The target was a hydrogenase maturation protease from Chloroflexota, possibly a single domain of it.

Target sequence: MVRMKILNISYREQLNQALTNHLANNSDLPRLAVIGIGNEFNGDDAAGVLAVRHLQRLLPFHSLLLLIEAGVAPENFTGQLRKFHPDWVWLLDAAEMGEKPGCVQLLDWQKSQGVSAITHGLPPTLFARFVMEEFGARIFLFGIQPELVEAYVEPTVCIQKAVSGLTESLSTWILDNYQKRI

Starting nanobody, numbered sequentially along the chain: QVQLQESGGGLVQAGGSLRLSCAASGNISNIIVMGWYRQAPGKERELVASIVARFPPRYADSVKGRFTISRDNAKNTVYLQMNSLKPEDTAVYYCAAGTEESRGLSGKNEEDYAYWGQGTQVTVSS

Predicted complex (target, then binder):
Amino acid sequence: MVRMKILNISYREQLNQALTNHLANNSDLPRLAVIGIGNEFNGDDAAGVLAVRHLQRLLPFHSLLLLIEAGVAPENFTGQLRKFHPDWVWLLDAAEMGEKPGCVQLLDWQKSQGVSAITHGLPPTLFARFVMEEFGARIFLFGIQPELVEAYVEPTVCIQKAVSGLTESLSTWILDNYQKRI
Amino acid sequence: QVQLQESGGGLVQAGGSLRLSCAASGNISNIIVMGWYRQAPGKERELVASIVARFPPRYADSVKGRFTISRDNAKNTVYLQMNSLKPEDTAVYYCAAGTEESRGLSGKNEEDYAYWGQGTQVTVSS
Repeated sequence: MVRMKILNISYREQLNQALTNHLANNSDLPRLAVIGIGNEFNGDDAAGVLAVRHLQRLLPFHSLLLLIEAGVAPENFTGQLRKFHPDWVWLLDAAEMGEKPGCVQLLDWQKSQGVSAITHGLPPTLFARFVMEEFGARIFLFGIQPELVEAYVEPTVCIQKAVSGLTESLSTWILDNYQKRI
Repeated sequence: QVQLQESGGGLVQAGGSLRLSCAASGNISNIIVMGWYRQAPGKERELVASIVARFPPRYADSVKGRFTISRDNAKNTVYLQMNSLKPEDTAVYYCAAGTEESRGLSGKNEEDYAYWGQGTQVTVSS
């Protein structure tokens, strides 16, 4: 069994490096779309949708930010993406990574084989490839390791805590970099 | 190998309708993108409509609102419903298909499509 390679540095460090690289070649911050994928009625498969929903509560409006609760059908939101014209797309989705439940990682989605993203019809990696090719955007796939995925159960406490921790981290990162006072 | 067979072309008066069909056979499980192209005499081949996986269809500006691409997965067939036809729609229409292994997945470029049908003539008389 081949696992997706786990990058050895934290996702926040990876985001900082990506921003530095972007600003080395651009005068403006990246136009950022954040997309939550998952079925909110299937236990921990709700993780991505809940995360974006949390971010919507934590973040003020910003013209360079677009937050999308895509649910099970992210392919239906390409019109919003086309109008927004993103430089960066963050995909938030539950993924079987062979880690402890609640673990969050940026996935090397282009080179990986054998990592089972939780299926919602369209595979997240196919969606990511399409968006990258259509918009020229850089794609960041955040995998959230689920504990329980079953129809019509609530998300586990473990995943609710992971979503809260992730969204605090991401909202702080966005506020630190996208607010004019910094 | 994938084989594509178009049908449904013919002669029609302006304002009329035609429905093109493209049946796919062979090793079809890897097909991700399907599209219709057309080529009028003396012109370059142009995209008319495409479907990539479950994404919303793409249409050329010249056919939006008049043409509809659709897919019947049970028959492995893609259709192009052409309404309100105009003389400038006269062309040979080609069905095309691509896989995940194609150079691109956007459905916009000919490089996205590895397999092509023989074409079917559509002639719209004024």

All structures and binding effects described here were inferred by computation, and none was measured.

The predicted binding outcome for p.Arg103Lys+p.Gly104Ser, with the starting nanobody as the parent, was a wash. Both CDR3 positions lay at the edge of the interface, grazing target Arg129 and Glu133. Lys103 kept the positive charge and the marginal contacts of the arginine, while Ser104 added a hydrogen bond to target Glu133. A bond in such a peripheral spot may do little more than replace one to water. Neither mutation was carried forward.

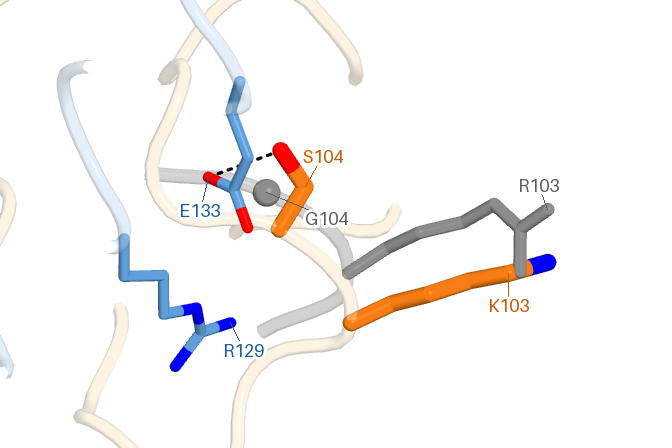
Close-up of p.Gly104Ser and p.Arg103Lys near target Arg129 and Glu133, with old side chains in gray, new ones in orange and target residues in blue. These views use one predicted model apiece and draw its polar contacts as dashes; the text goes by what most predictions agree on, which may be fewer bonds.

Against the same parent, p.Glu100Leu+p.Arg103Lys+p.Ser106Thr was computed to bind far better. Binder Ser106 had only brushed target Phe130, Glu133 and Glu134, whereas threonine, with its extra methyl group, packed against all three. Binder Leu105 also gained contact with Phe130. Leu100 preserved the backbone hydrogen bond to target Arg129 while removing a negative charge near an acidic surface, and Lys103 remained peripheral. Closer packing around Phe130 was a plausible source of the gain, although no mutation was tested alone. This variant became the parent.

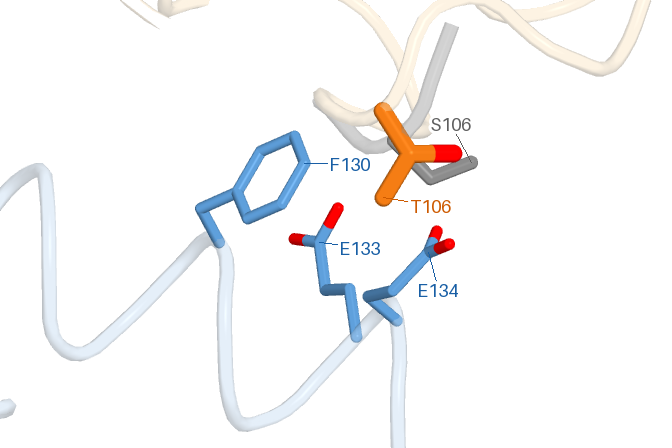
Close-up of p.Ser106Thr with target Phe130, Glu133 and Glu134.

Predicted affinity for the p.Phe55Tyr+p.Leu105Tyr variant fell sharply. In the parent, Phe55 of CDR2 sat among target Glu75, Thr78, Leu122, Phe127 and Phe130, and binder Leu105 rested on target Leu126, Arg129 and Phe130. The variant could not be placed reliably on the target, so its contacts were unknown. A hydroxyl may have been hard to accommodate in the largely nonpolar site around position 55, or an aromatic ring may have been too bulky at 105.

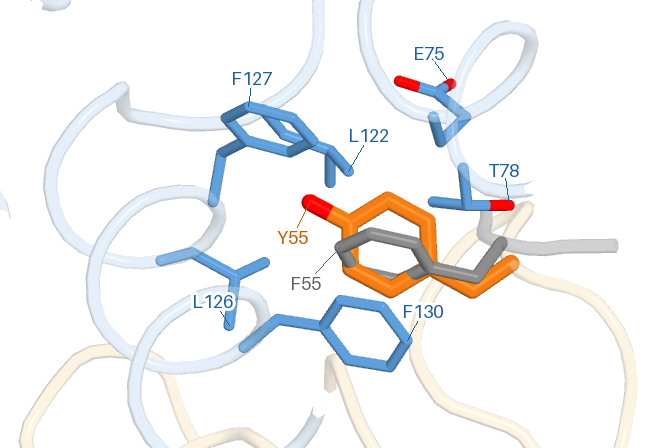
Close-up of p.Phe55Tyr with target Glu75, Thr78, Leu122, Leu126, Phe127 and Phe130.

For p.Leu100Phe+p.Gly104Ala, the modelled binding outcome relative to the parent was a large loss. Binder Leu100 had held target Arg129 through its backbone, and Gly104 had lain just within reach of target Arg129 and Glu133. No dependable binding mode emerged, and these earlier contacts did not explain why. Serine had been tolerated at 104 in the starting nanobody, which cast some suspicion on the larger ring at 100.

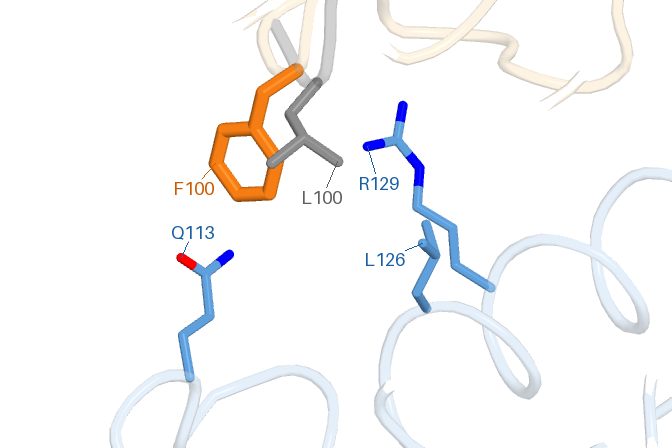
Close-up of p.Leu100Phe, superimposed on the parent's pose, with target Gln113, Leu126 and Arg129.

Compared with the parent, p.Phe55Gln+p.Ser102Pro+p.Thr106Arg was predicted to bind much more weakly, and its position on the target was uncertain. Glutamine replaced the ring that had packed against target Leu122, Phe127 and Phe130 with a polar amide. Proline constrained the CDR3 backbone where Ser102 had hydrogen-bonded to target Arg129. Arginine at 106 might have paired with target Glu133 or Glu134, but it was much longer than the closely packed threonine. Any of the three could have been responsible.

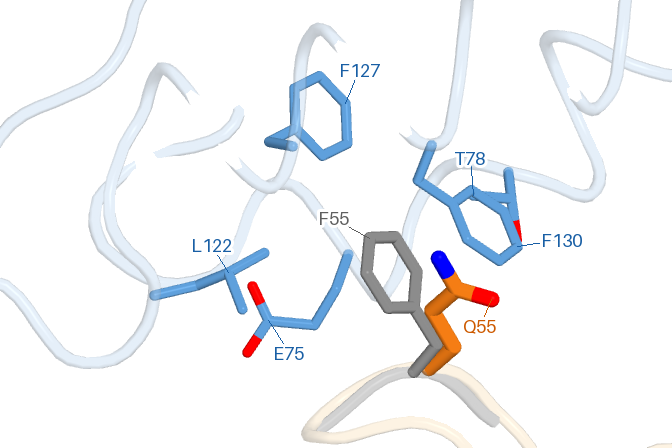
Close-up of p.Phe55Gln, superimposed on the parent's pose, with target Glu75, Thr78, Leu122, Phe127 and Phe130.

Expected affinity for the p.Phe55Asp+p.Thr106Asn variant dropped steeply, with no credible complex obtained. If the parent's pose had been kept, Asp55 would have put a negative charge among nonpolar target residues and beside target Glu75. Asn106 lacked the methyl group of the threonine that had lain against target Phe130. Both mutations thus added polarity where the parent relied on packing.

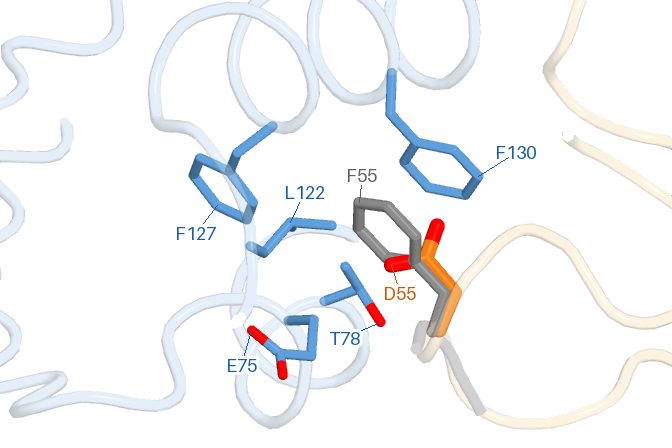
Close-up of p.Phe55Asp, superimposed on the parent's pose, with target Glu75, Thr78, Leu122, Phe127 and Phe130.

The computed binding outcome for p.Ile32Val+p.Arg58Leu+p.Leu105Ala was a heavy loss against the parent. Ile32 in CDR1 had made only light contact with target Leu126. Binder Arg58 had formed a salt bridge with target Glu134, though it also lay near the like charge of target Arg82. Leucine removed both the attraction and the repulsion, and alanine removed most of the side chain that had covered target Leu126, Arg129 and Phe130. The variant had no well-defined pose, perhaps because it gave up packing and a charge pair at once.

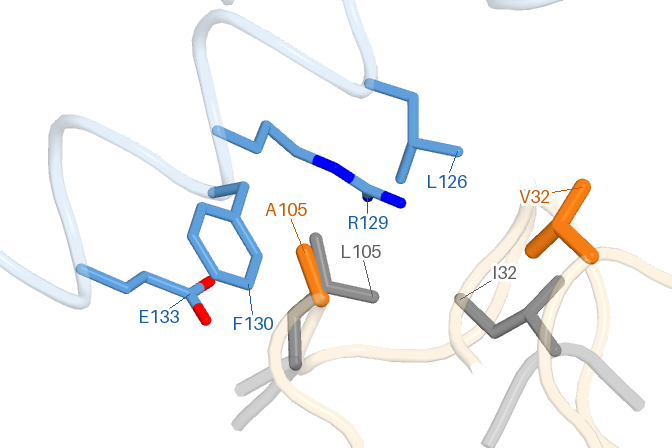
Close-up of p.Leu105Ala and p.Ile32Val with target Leu126, Arg129, Phe130 and Glu133.

Set beside the parent, p.Val52Asp+p.Arg58Tyr came out far worse in predicted binding and gave no trustworthy placement. Binder Val52 had packed against target Phe130, whose ring is a poor partner for a carboxylate. Tyrosine could not reproduce the salt bridge from binder Arg58 to target Glu134. Together the mutations made CDR2 more negative, which probably suited this glutamate-rich surface poorly.

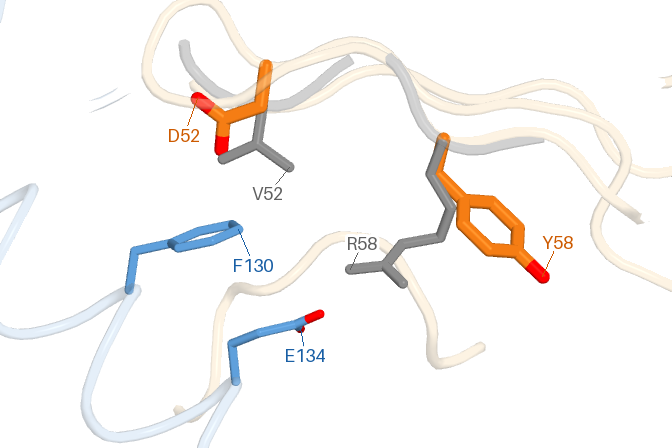
Close-up of p.Arg58Tyr and p.Val52Asp, superimposed on the parent's pose, with target Phe130 and Glu134.

Modelled affinity for the p.Leu100Ala+p.Thr106Ser variant declined markedly. Here the complex remained interpretable. Binder Ala100 retained the backbone hydrogen bond to target Arg129. Ser106 touched target Glu133 and formed a backbone hydrogen bond to it, but lost the threonine's packing against target Phe130 and Glu134. This supported a role for the threonine methyl group, although the smaller side chain at 100 may also have contributed.

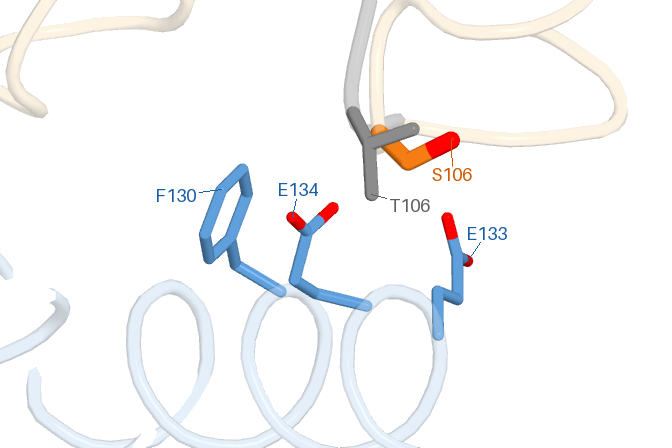
Close-up of p.Thr106Ser with target Phe130, Glu133 and Glu134.

With the parent as reference, the predicted binding outcome for p.Lys103Leu+p.Thr106Ser was a large loss, and the binding mode was unresolved. Binder Lys103 had scarcely reached target Arg129, so leucine cost little direct contact, but it removed a positive charge not far from target Glu133. Serine again deleted the methyl group at 106. That shared mutation was the simplest explanation for this result and the previous one, without being proven by either.

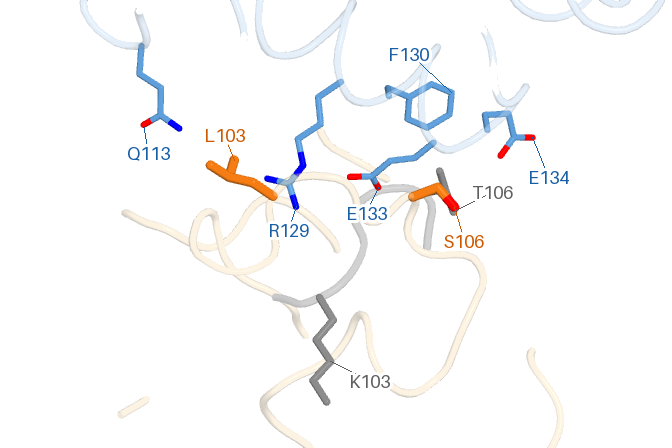
Close-up of p.Thr106Ser and p.Lys103Leu, superimposed on the parent's pose, with target Gln113, Arg129, Phe130, Glu133 and Glu134.

Relative to the parent, p.Arg54Lys+p.Phe55Leu+p.Leu105Glu was computed to be a much weaker binder, with no reliable pose. Binder Arg54 had packed against target Glu75 and formed a salt bridge with it, and lysine conserved the charge. The other mutations were more drastic. Leu55 offered less surface than phenylalanine to target Phe127 and Phe130, and Glu105 introduced a negative charge at a packing position next to target Glu133.

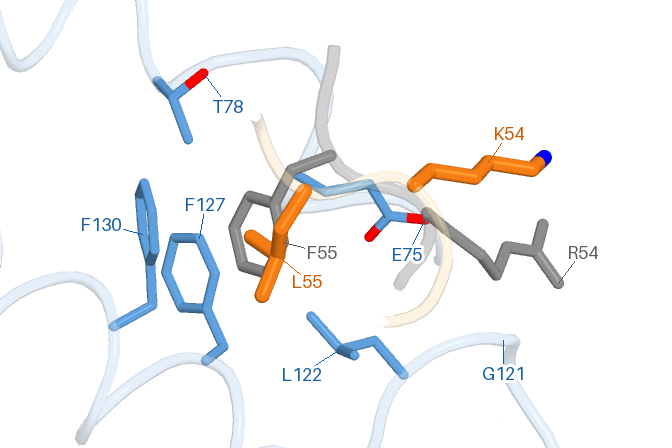
Close-up of p.Phe55Leu and p.Arg54Lys with target Glu75, Thr78, Gly121, Leu122, Phe127 and Phe130.

Predicted affinity for the p.Arg54Ala+p.Leu105Ile variant went up. Binder Ala54 gave up the salt bridge to target Glu75 but still packed against that residue and now also against target Leu122. Binder Ile105 lost contact with target Leu126 while keeping the packing on Arg129 and Phe130 and the backbone hydrogen bond to Glu133. The salt bridge was therefore dispensable in this combination. A closer nonpolar fit at 54 or a more rigid, branched side chain at 105 may have helped, but their effects could not be separated. This variant became the parent.

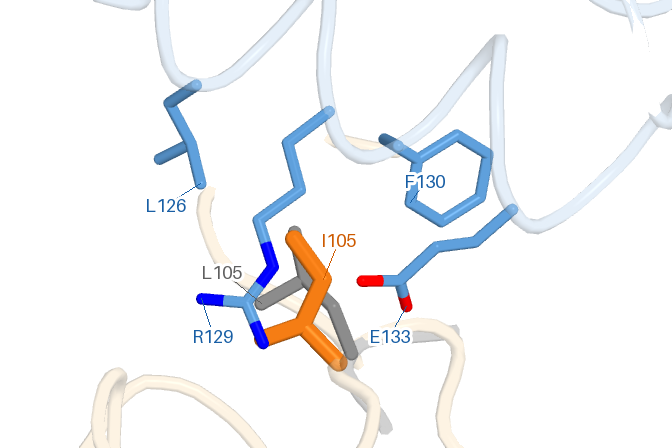
Close-up of p.Leu105Ile with target Leu126, Arg129, Phe130 and Glu133.

The expected binding outcome for p.Phe55Leu+p.Gly104Leu, compared with the new parent, was a severe loss, and no convincing complex was found. Leucine at 55 was still hydrophobic but probably could not span the site from target Glu75 and Thr78 to Phe127 and Phe130 as the ring had. Alternatively, a bulky residue in place of binder Gly104 may have distorted CDR3 or crowded target Arg129 and Glu133.

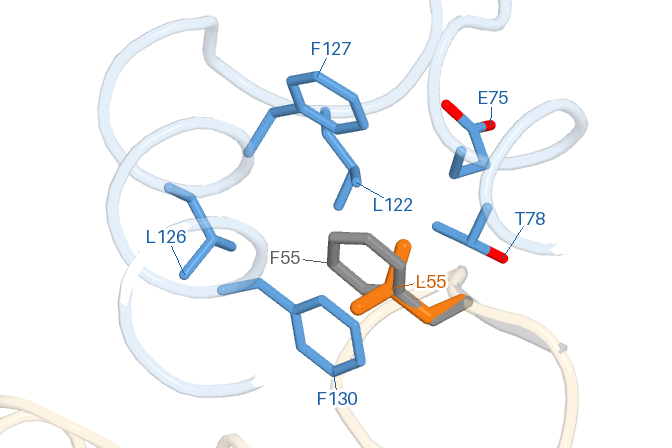
Close-up of p.Phe55Leu, superimposed on the parent's pose, with target Glu75, Thr78, Leu122, Leu126, Phe127 and Phe130.

Against the parent, p.Ala53Gly+p.Pro56Ala+p.Ser102Ala was modelled as binding far less well. Binder Ala53 had lightly touched target Leu122 and Leu126, and binder Pro56 had skirted target Glu75 and Thr78. Neither replacement maintained a consistent contact, while Ala102 kept the backbone hydrogen bond to target Arg129. The lost contacts seemed too slight to explain the result. Adding a glycine and removing a proline may instead have loosened the loop that presented Phe55.

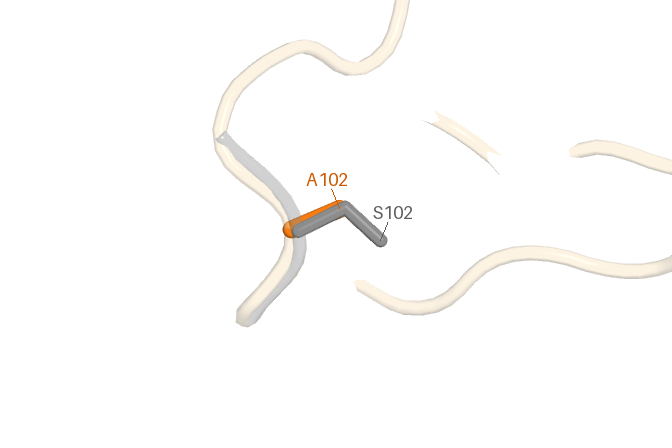
Close-up of p.Ser102Ala, with no target residue near enough to be drawn.

Computed affinity for the p.Val52Ile+p.Ile105Pro+p.Lys108Asp variant went down substantially, and its pose could not be established. Isoleucine added bulk where binder Val52 already met target Phe130. Proline lacks a backbone amide hydrogen and restricts the chain, so it may have disrupted both the hydrogen bond from position 105 to target Glu133 and the adjacent packing. Binder Lys108 had formed a salt bridge with target Glu134, which aspartate would be expected to repel.

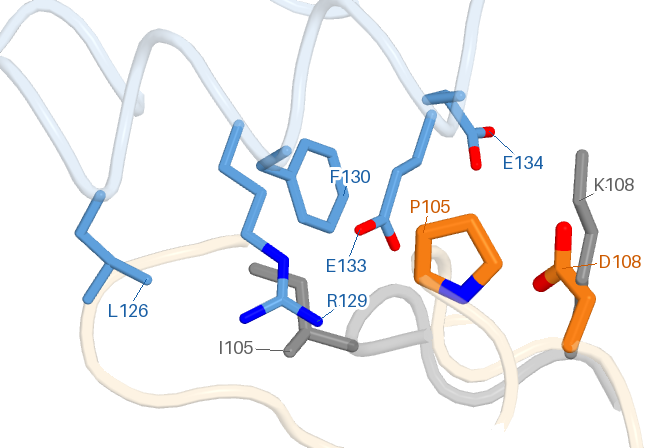
Close-up of p.Ile105Pro and p.Lys108Asp, superimposed on the parent's pose, with target Leu126, Arg129, Phe130, Glu133 and Glu134.

The best design overall carried p.Arg54Ala+p.Glu100Leu+p.Arg103Lys+p.Leu105Ile+p.Ser106Thr. It was predicted to bind far better than the starting nanobody, through a confidently modelled interface.

Final sequence: QVQLQESGGGLVQAGGSLRLSCAASGNISNIIVMGWYRQAPGKERELVASIVAAFPPRYADSVKGRFTISRDNAKNTVYLQMNSLKPEDTAVYYCAAGTLESKGITGKNEEDYAYWGQGTQVTVSS

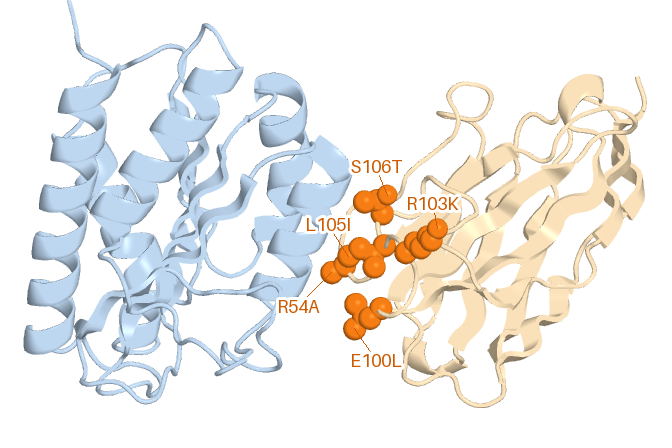
The final complex, with the target in pale blue, the binder in pale orange and side chains that differ from the start as orange spheres.

The predictions favored a binder that covered the nonpolar patch of target Leu122, Leu126, Phe127 and Phe130 with closely fitting side chains. Binder Phe55 made the broadest contact, and every variant replacing it fared much worse, though always alongside other mutations. Val52, Ile105 and Thr106 gathered around target Phe130, suggesting a preference for compact, branched residues, while Ile32 met target Leu126 and a small alanine sufficed at 54. Binder positions 100, 102 and 105 supplied backbone hydrogen bonds to target Arg129 and Glu133, with leucine the favored residue at 100. Positive side chains at binder positions 58 and 108 paired with target Glu134, whereas no salt bridge to Glu75 was required. Within the limits of combined mutations, the predictions argued against acidic residues at 52, 55, 105 or 108, aromatic bulk at 100 or 105, serine in place of Thr106, prolines at 102 or 105, and changes likely to loosen the loop around Phe55.